Biochemist: The target is molybdenum cofactor guanylyltransferase from Rhizobium meliloti: MTGAPSHATFPPAVILAGGLSSRMGRPKAGLVLGGRSMLTRVIERLRPQVAGIAINLNADPDPASAFGLEVVPDTIPGFVGPLAGILAAMRHTVRKSPGASHVLTVPVDTPLFPKSLAARLKTAITSGGEIAVAFSAGEMHPLFALWPVALADDLEAWIHADEKRRVRAFIARHESATVEFPLIPTAAGPLDPFFNINTPEELRQAEAWLPYLEDREP

The starting design is an 89-residue minibinder: GVVRFVGVPEEDQRRFLDLLRRLKPSDADRMLSALRRVLPMPGEDIVFFRQFFLETQDGERVRLLVRFRKKPSGDVEILEASHSSLDDE

A model of the two together, with the target as the first chain:
């Protein structure tokens, strides 16, 4: 059976772990969901979909060391939000994967994302210059996206020019495709695969969904 | 695959078709090709919302937003389409 595509068809990926020292003092990457850290879950879910994984992180690289992953710090000082991490991902990809046109980003706080994420986003890339972004439940999820690496200089200029540094506003400047992902029906309620986990209540909800995720994932 | 409107108000259909007539042929072809070349998924519809930056034959820059469904058959159903001039910005 020739079921597995080659590495040439998979994008490189960078996990956006955020600016640890400027946000919380402890990364969300270490929060435990169903007995496993969020970072562990993201890596394991992402690895089969991509050609390689690096982590965007500006402080304490211990989690990356434990997994043997390359740490990619922001290239712009001052912890200017997720756009800085996306820029770092683009620059890293140009250096380390020079044949790749796009890099996939995923945030660390959303470990239930589809196992089909990369494949589905890739179907939307038709000319090679588009941003492909995930959408579910009426919302764009702009940190779940395939980014043309050729946009790096424009993104850097945008970061310096846009005081609010909003990811959606950057996307709106470029050709893009927003790809809809279905909710997963479960006895515990509809599961949004892009559900963010930031509070104990959200963690408990995600734990209730875990059994259905393993059985029902496309 | 076949491209058709589904559930789009007739006025919006006319605006979209009028835009297609006014676009540079290369931009019209690029836009339609993008809708057609999106790969279908077996057994399920996929919905996309695409943003295009296009130019008319007389040089007007246009932002086009298209929401469409890709059927397993490869057919494309346009669900919403709207556009605006970037030159009026």
């Amino acid at each position: 059976m020739t079921g597995a595509p080659s590495h040439a068809t998979f994008p490189p990926a960078v996990i956006l772990a955020g600016g640890l020292s400027s946000r919380m003092g402890r990364p969300k990457a270490g929060l435990v969901l169903g007995g496993r850290s969020m970072l562990t879950r993201v890596i394991e879910r992402l690895r089969p979909q991509v050609a390689g994984i690096a982590i965007n992180l500006n402080a304490d690289p211990d989690p990356a060391s434990a997994f043997g992953l390359e740490v990619v710090p922001d290239t712009i000082p001052g912890f200017v939000g997720p756009l800085a991490g996306i820029l770092a991902a683009m620059r890293h990809t140009v250096r380390k994967s020079p044949g790749a046109s796009h890099v996939l980003t995923v945030p660390v706080d959303t470990p239930l994302f589809p196992k089909s994420l990369a494949a589905r986003l890739k179907t939307a890339i038709t000319s090679g210059g588009e941003i492909a972004v995930a959408f579910s439940a009426g919302e764009m999820h702009p940190l779940f996206a395939l980014w043309p690496v050729a946009l790096a200089d424009d993104l850097e200029a945008w970061i310096h020019a846009d005081e609010k540094r909003r990811v959606r506003a950057f996307i709106a400047r470029h050709e893009s495709a927003t790809v809809e992902f279905p909710l997963i029906p479960t006895a515990a309620g509809p599961l949004d695969p892009f559900f963010n986990i930031n509070t104990p209540e959200e963690l408990r909800q995600a734990e209730a969904w875990l059994p259905y995720l393993e059985d029902r994932e496309p | 695959g076949v491209v058709r409107f589904v559930g789009v108000p007739e006025e919006d259909q006319r605006r979209f078709l009028d835009l297609l007539r006014r676009l540079k042929p290369s931009d019209a072809d690029r836009m339609l090709s993008a809708l057609r070349r999106v790969l279908p998924m077996p057994g399920e519809d996929i919905v996309f919302f695409r943003q295009f930056f296009l130019e008319t034959q007389d040089g007007e820059r246009v932002r086009l937003l298209v929401r469409f469904r890709k059927k397993p058959s490869g057919d494309v159903e346009i669900l919403e389409a709207s556009h605006s001039s970037l030159d009026d910005e």

How does it sit?

Structural biologist: Its second strand pairs with a target strand through backbone hydrogen bonds to Ser176, Thr178 and Glu180. Every residue we mention numbered above 100 is the target's, and the rest are the binder's. Phe48 rests on Ala124 and Val179, while Arg30, Glu44 and Arg50 form salt bridges with Glu175, Arg120 and Glu130, respectively. All structures and outcomes here are computed, with each design judged at its predicted interface, and nothing is measured.

Biochemist: The first candidate is L39Q+V47I+R50K. Leu39 touches Thr123, Val47 pairs with Glu180, and Arg50 reaches Ala124, Thr126, Glu130 and Ala177. What happens?

Structural biologist: Predicted affinity rises, and this becomes the parent sequence. Lys50 keeps all four partners, Ile47 keeps its pairing, Gln39 grazes Thr123, and Met41 now meets Arg120. Such similar contacts don't explain the gain.

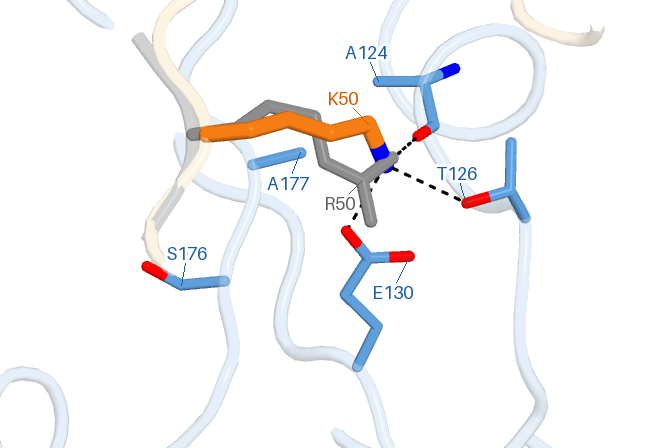
R50K beside target Ala124, Thr126 and Glu130, with the old side chain gray, the new one orange and target residues blue. Here and below, any dashes link polar atoms that lie close in one sampled model; the discussion ignores those that don't recur across predictions.

Biochemist: What about A34S+M41D+F49L? Ala34 grazes Thr126, Met41 leans on Arg120, and Phe49 lies against Thr178.

Structural biologist: It ranks higher, so all three edits carry forward. Ser34 hydrogen-bonds to Thr126, Asp41 forms a salt bridge with Arg120, and Leu49 keeps just the backbone bond. The added polar pairings may be what helps.

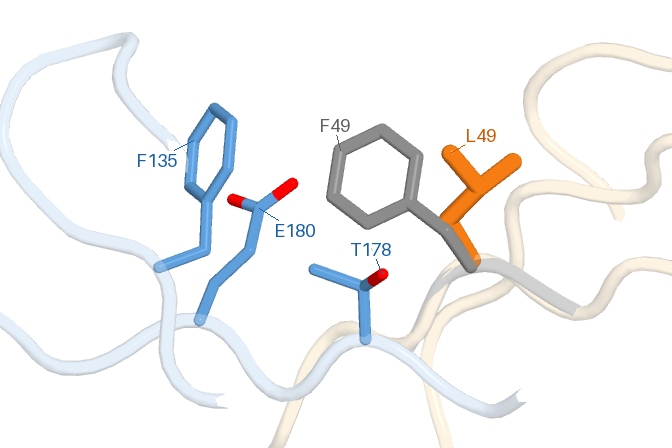
F49L near target Phe135, Thr178 and Glu180.

Biochemist: And V38F+F48L+L49N? Val38, in a loop, and Phe48 both touch Ala124, Phe48 also meets Val179, and Leu49 pairs with Thr178.

Structural biologist: It is predicted to bind worse. Phe38 spreads across Thr123, Ala124 and Thr126, Leu48 loses Val179, and Asn49 stays paired. Gln39 and Asp41 lose contacts, so the bulky ring may displace their loop.

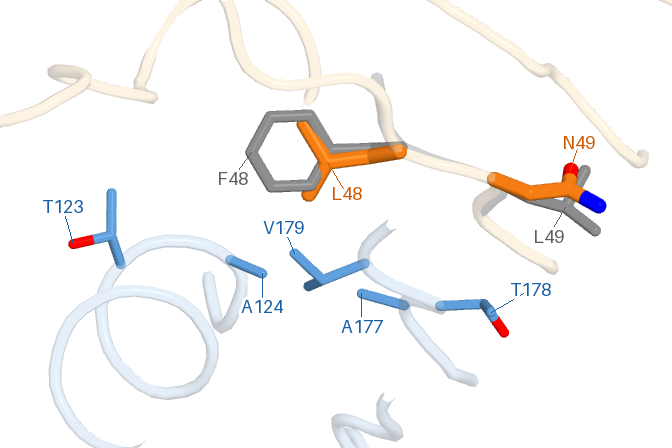
F48L+L49N with target Ala124, Thr178 and Val179.

Biochemist: How does R37N+L49E+F53N fare? Arg37, on the second helix, bonds to Thr126's backbone, Leu49 pairs with Thr178, and Phe53 covers Arg173, His174 and Glu175.

Structural biologist: Predicted affinity falls sharply. Asn37 only brushes Thr126, and Asn53 trades most of the ring's packing for a bond to Arg173's backbone. Glu49 stays paired, but Ile47 and Arg67 lose Glu180, perhaps because the new acid repels it.

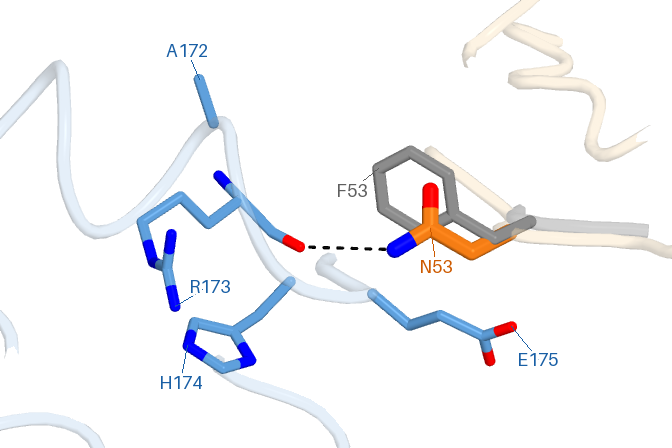
F53N beside target Arg173, His174 and Glu175.

Biochemist: Next is K50Y+F53H+R67N. Lys50 bonds to Ala124, Thr126 and Glu130, Phe53 covers Arg173 through Glu175, and Arg67, on the third strand, pairs with Glu180.

Structural biologist: The calculation strongly disfavors it. His53 preserves the ring's contacts, but Tyr50 loses Thr126 and Glu130, and Asn67 has no steady partner. Removing two positive charges that face target acids is the likely cost.

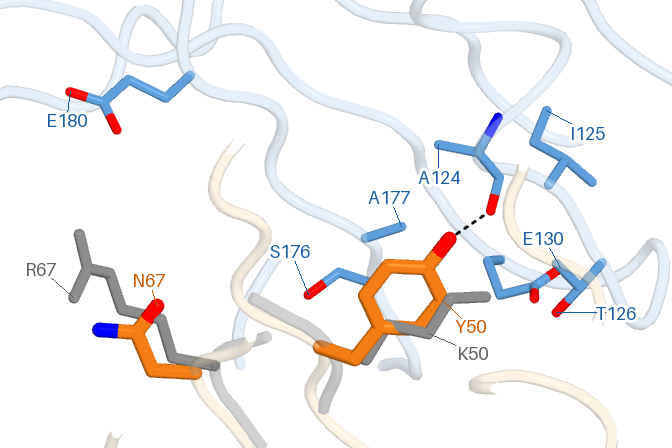
K50Y+R67N with target Thr126, Glu130 and Glu180.

Biochemist: What of Q39N+F52Y+F53H? Gln39 holds Thr123, Phe52 skims Glu175, and Phe53 spans Arg173 through Glu175.

Structural biologist: It ranks about level, so the parent sequence stays. Asn39 holds Thr123, Tyr52 remains peripheral, and His53 still lies against His174 and Glu175, which may be enough packing there.

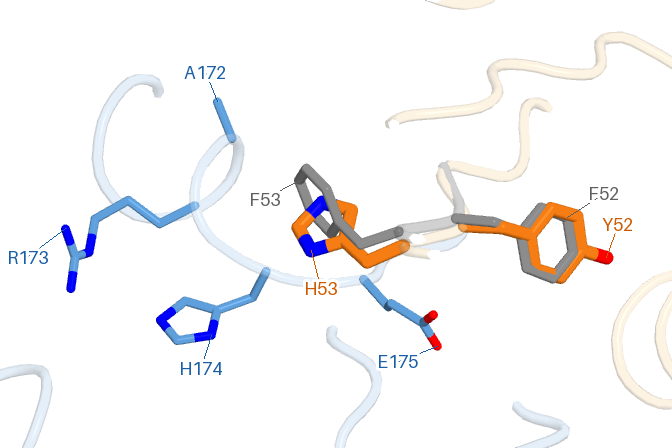
F52Y+F53H near target Arg173, His174 and Glu175.

Biochemist: And R37N+R67Y, replacing the arginines that contact Thr126 and Glu180?

Structural biologist: That ranks lower. Asn37 hardly reaches Thr126, and Tyr67 offers Glu180 a hydrogen bond in place of a salt bridge. A neutral partner probably suits that carboxylate less well, though the two edits aren't separated.

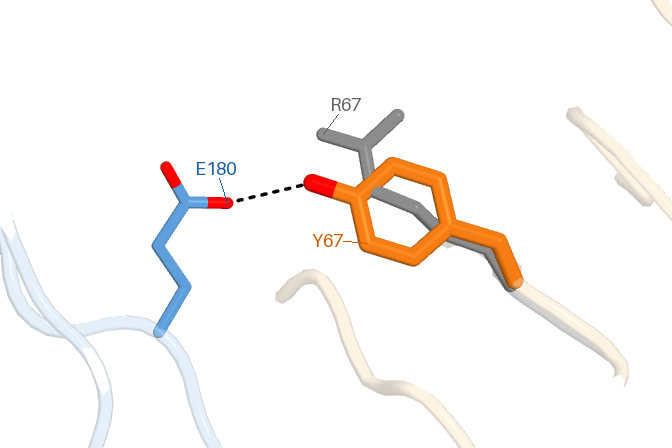
R67Y beside target Glu180.

Biochemist: In R30T+I46W+F52H, the old Arg30 pairs with Glu175, Ile46 touches Arg120, and Phe52 skims Glu175. What results?

Structural biologist: Predicted affinity is essentially unchanged. Trp46 covers Arg120 and Val179 through Pro182, and His52 bonds to Glu175. However, the salt bridges from positions 30 and 44 disappear, as does Ser34's hydrogen bond, so gains and losses may cancel.

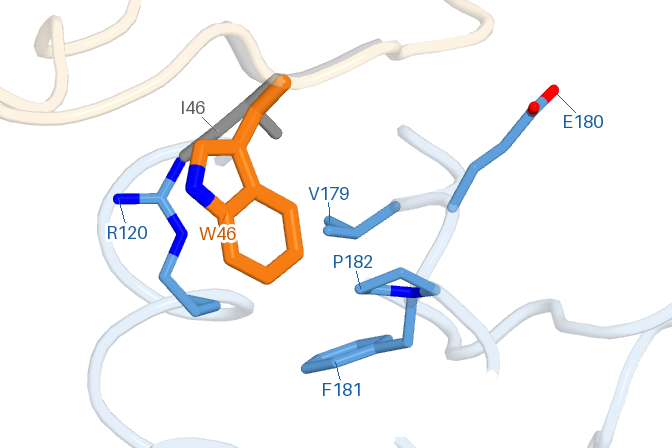
I46W with target Arg120, Val179, Phe181 and Pro182.

Biochemist: How about I47N+K50H? Ile47 lies against Glu180, and Lys50 links Ala124, Thr126 and Glu130.

Structural biologist: It is predicted to bind much worse. Asn47 adds a bond to Glu180, but His50 retains only a contact with Ala177, and both salt bridges to Arg120 vanish. Histidine is probably too short and too weakly charged to replace lysine.

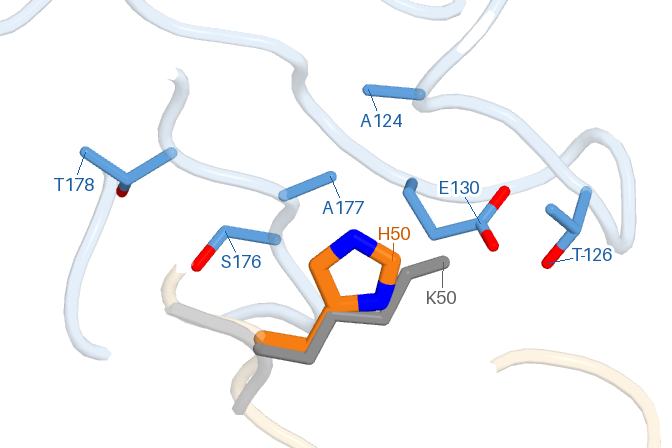
K50H near target Ala124, Thr126, Glu130 and Ala177.

Biochemist: And R37W+V38L, where Arg37 bonds to Thr126 and Val38 rests on Ala124?

Structural biologist: The calculation disfavors it. Trp37 touches Thr123 and Thr126 without the hydrogen bond, Leu38 shifts to Thr123, and Gln39 loses its hold there. The larger side chains may crowd the loop.

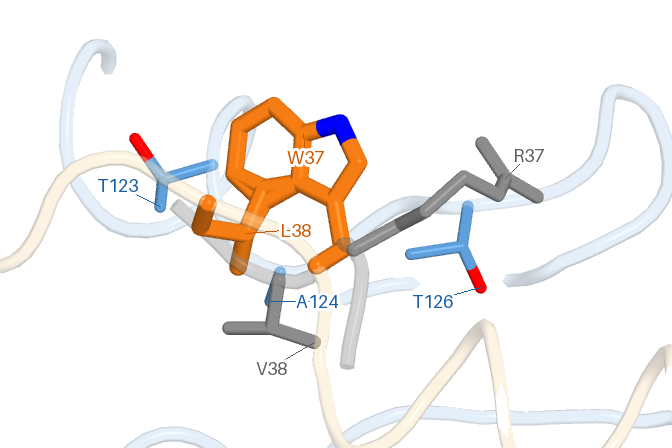
R37W+V38L beside target Thr123, Ala124 and Thr126.

Biochemist: Next comes R37N+Q51N+F53L. Arg37 contacts Thr126, Gln51 bonds to the backbones of Ala172 and His174, and Phe53 covers Arg173 through Glu175.

Structural biologist: The ranking hardly moves. Asn37 grazes Thr126, Asn51 loses Ala172, and Leu53 loses Arg173. Strand pairing survives and Arg63 picks up Ala172, which may compensate.

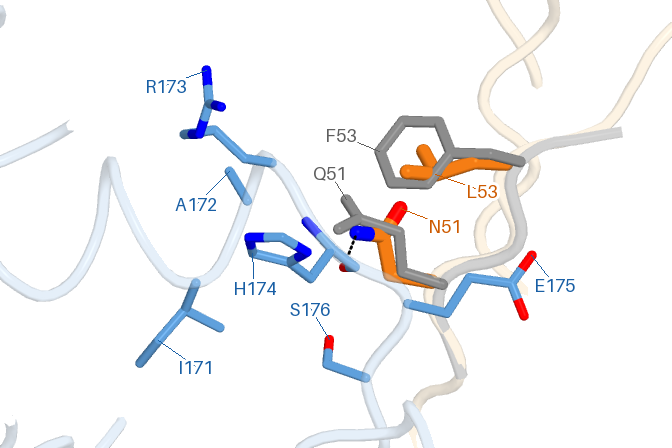
Q51N+F53L with target Ala172, His174, Glu175 and Ser176.

Biochemist: What about V38A+I47T+K50R? Val38 touches Ala124, Ile47 meets Glu180, and Lys50 has its network around Glu130.

Structural biologist: It ranks far lower, and the prediction gives no reliable placement, so I can't describe new contacts. Arg50 fits in the starting design, which casts some suspicion on the reduced hydrophobic bulk at 38 and 47.

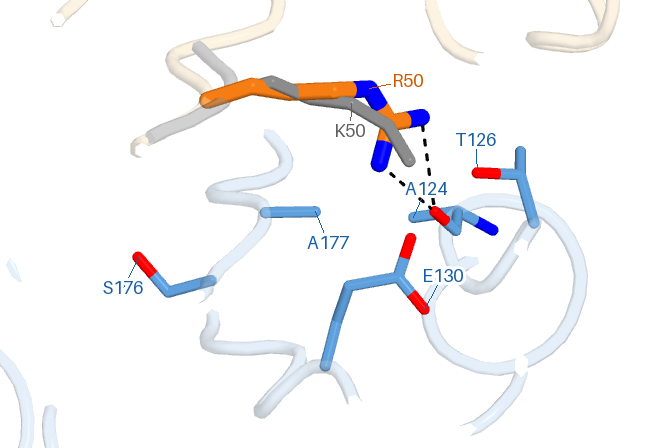
K50R with target Ala124, Thr126 and Glu130.

Biochemist: And V3I+R37N+Q51N? Val3 has no stable target contact, Arg37 holds Thr126, and Gln51 reaches Ala172 and His174.

Structural biologist: It is predicted to bind about as well as the parent sequence. Ile3 finds no partner, Asn37 brushes Thr126, and Asn51 keeps His174 and Ser176 while Arg63 again takes Ala172. Neither Arg37 nor Gln51 seems essential.

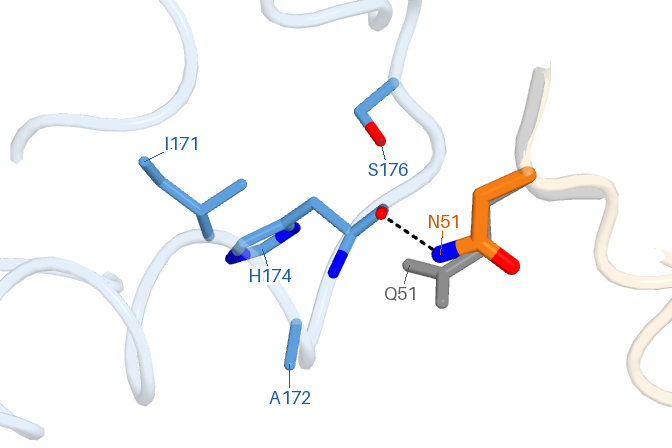
Q51N near target Ala172, His174 and Ser176.

Biochemist: How does S34N+L49S+F53Y do? Ser34 bonds to Thr126, Leu49 pairs with Thr178, and Phe53 lies along Arg173 through Glu175.

Structural biologist: Predicted affinity falls, although Asn34 adds a bond to Glu130, Tyr53 adds one to Ala172, and Ser49 stays paired. Gln39 loses its backbone bond to Thr123, but the contacts give no clear explanation.

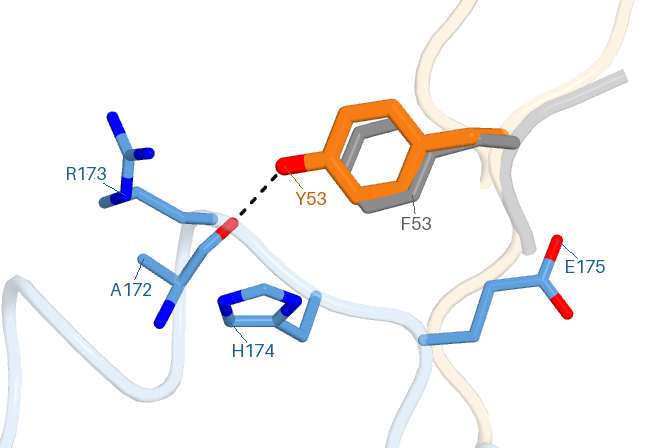
F53Y beside target Ala172, Arg173, His174 and Glu175.

Biochemist: And Q39A+E44D+L49E? The old residues contact Thr123, Arg120 and Thr178, respectively.

Structural biologist: This candidate ranks lower with all those contacts intact, so the cause isn't evident. Possibly Glu49 supports the strand less well than leucine, or brings negative charge too near Glu180.

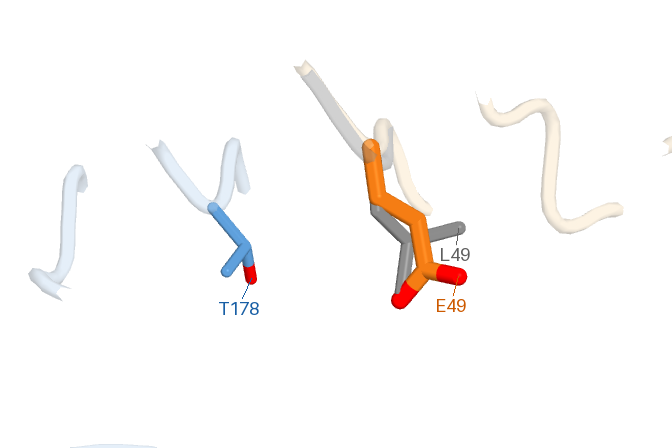
L49E beside target Thr178.

Biochemist: What of I47K+Q51T+F52H? Ile47 meets Glu180, Gln51 bonds to Ala172 and His174, and Phe52 skims Glu175.

Structural biologist: It is predicted to bind worse. Lys47 gains no salt bridge, His52 stays marginal, and Thr51 bonds to Ser176 but gives up Ala172 and His174. That shorter reach may matter, as may Gln39 losing Thr123 and Glu44 losing Arg120.

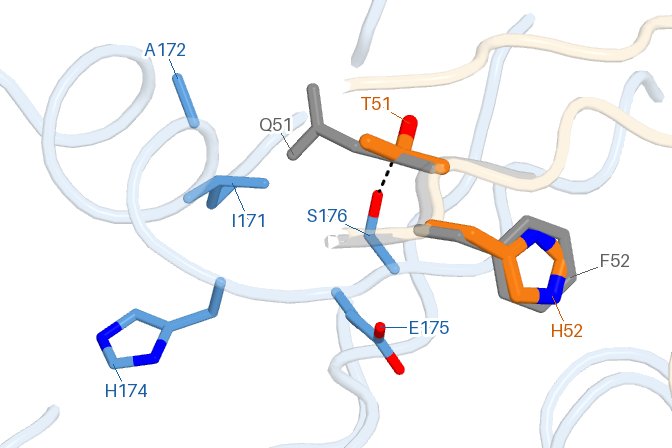
Q51T+F52H with target Ala172, His174, Glu175 and Ser176.

Biochemist: How about R37N+F48V? Arg37 bonds to Thr126, and Phe48 rests on Ala124 and Val179.

Structural biologist: The calculation favors it, and it becomes the parent sequence. Asn37 touches Thr126, and Val48 sits against Ala124 and Ala177. Val38 and Ile46 gain Thr123 and Asp45's backbone bonds to Arg120, while Gln39 and Asp41 lose contacts. Since R37N brings no gain in other combinations, the compact, strand-friendly valine is the likelier contributor.

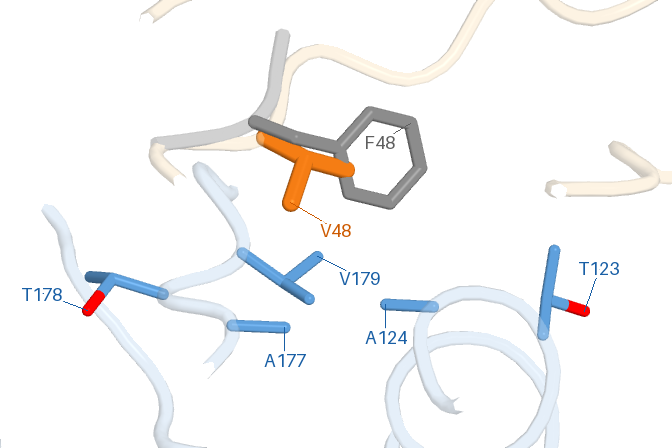
F48V near target Ala124, Ala177 and Val179.

Biochemist: And V38K+K50G+R67H? Val38 touches Thr123 and Ala124, while Lys50 and Arg67 pair with Glu130 and Glu180.

Structural biologist: Predicted affinity falls steeply. Lys38 has no lasting contact, Gly50 gives up lysine's whole network, and His67 makes only a hydrogen bond to Glu180. Losing both salt bridges along with hydrophobic packing probably accounts for it.

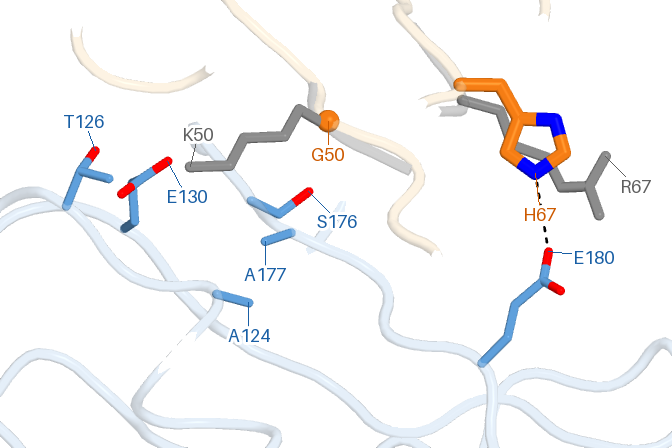
K50G+R67H with target Thr126, Glu130 and Glu180.

Biochemist: Which design ranks highest overall?

Structural biologist: The one carrying A34S+R37N+L39Q+M41D+V47I+F48V+F49L+R50K. It is predicted to bind far better than the start, with a confidently modelled interface: GVVRFVGVPEEDQRRFLDLLRRLKPSDADRMLSSLRNVQPDPGEDIIVLKQFFLETQDGERVRLLVRFRKKPSGDVEILEASHSSLDDE

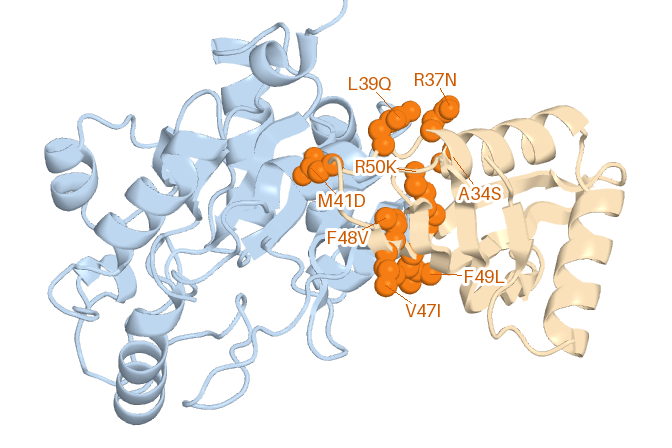
The final complex, with the target pale blue, the binder pale orange and side chains that differ from the start as orange spheres.

Biochemist: So what does this target want from a binder?

Structural biologist: The predictions favor a strand whose positions 47, 49 and 51 pair with Glu180, Thr178 and Ser176, supported by matching charges: Lys50 facing Glu130 and Thr126, Arg67 facing Glu180, and an acidic loop near Arg120. They favor modest hydrophobic side chains at 38, 47, 48 and 49, with valines against Ala124. An amide suits 51, and phenylalanine, histidine or leucine at 53 can cover His174 and Glu175.

Candidates are disfavored when they remove the positive charge at 50 or 67, put polar residues at 47 or 49, or replace Val38, and extra hydrogen bonds don't guarantee a higher rank. Because the edits always come in groups, each of these preferences is an inference.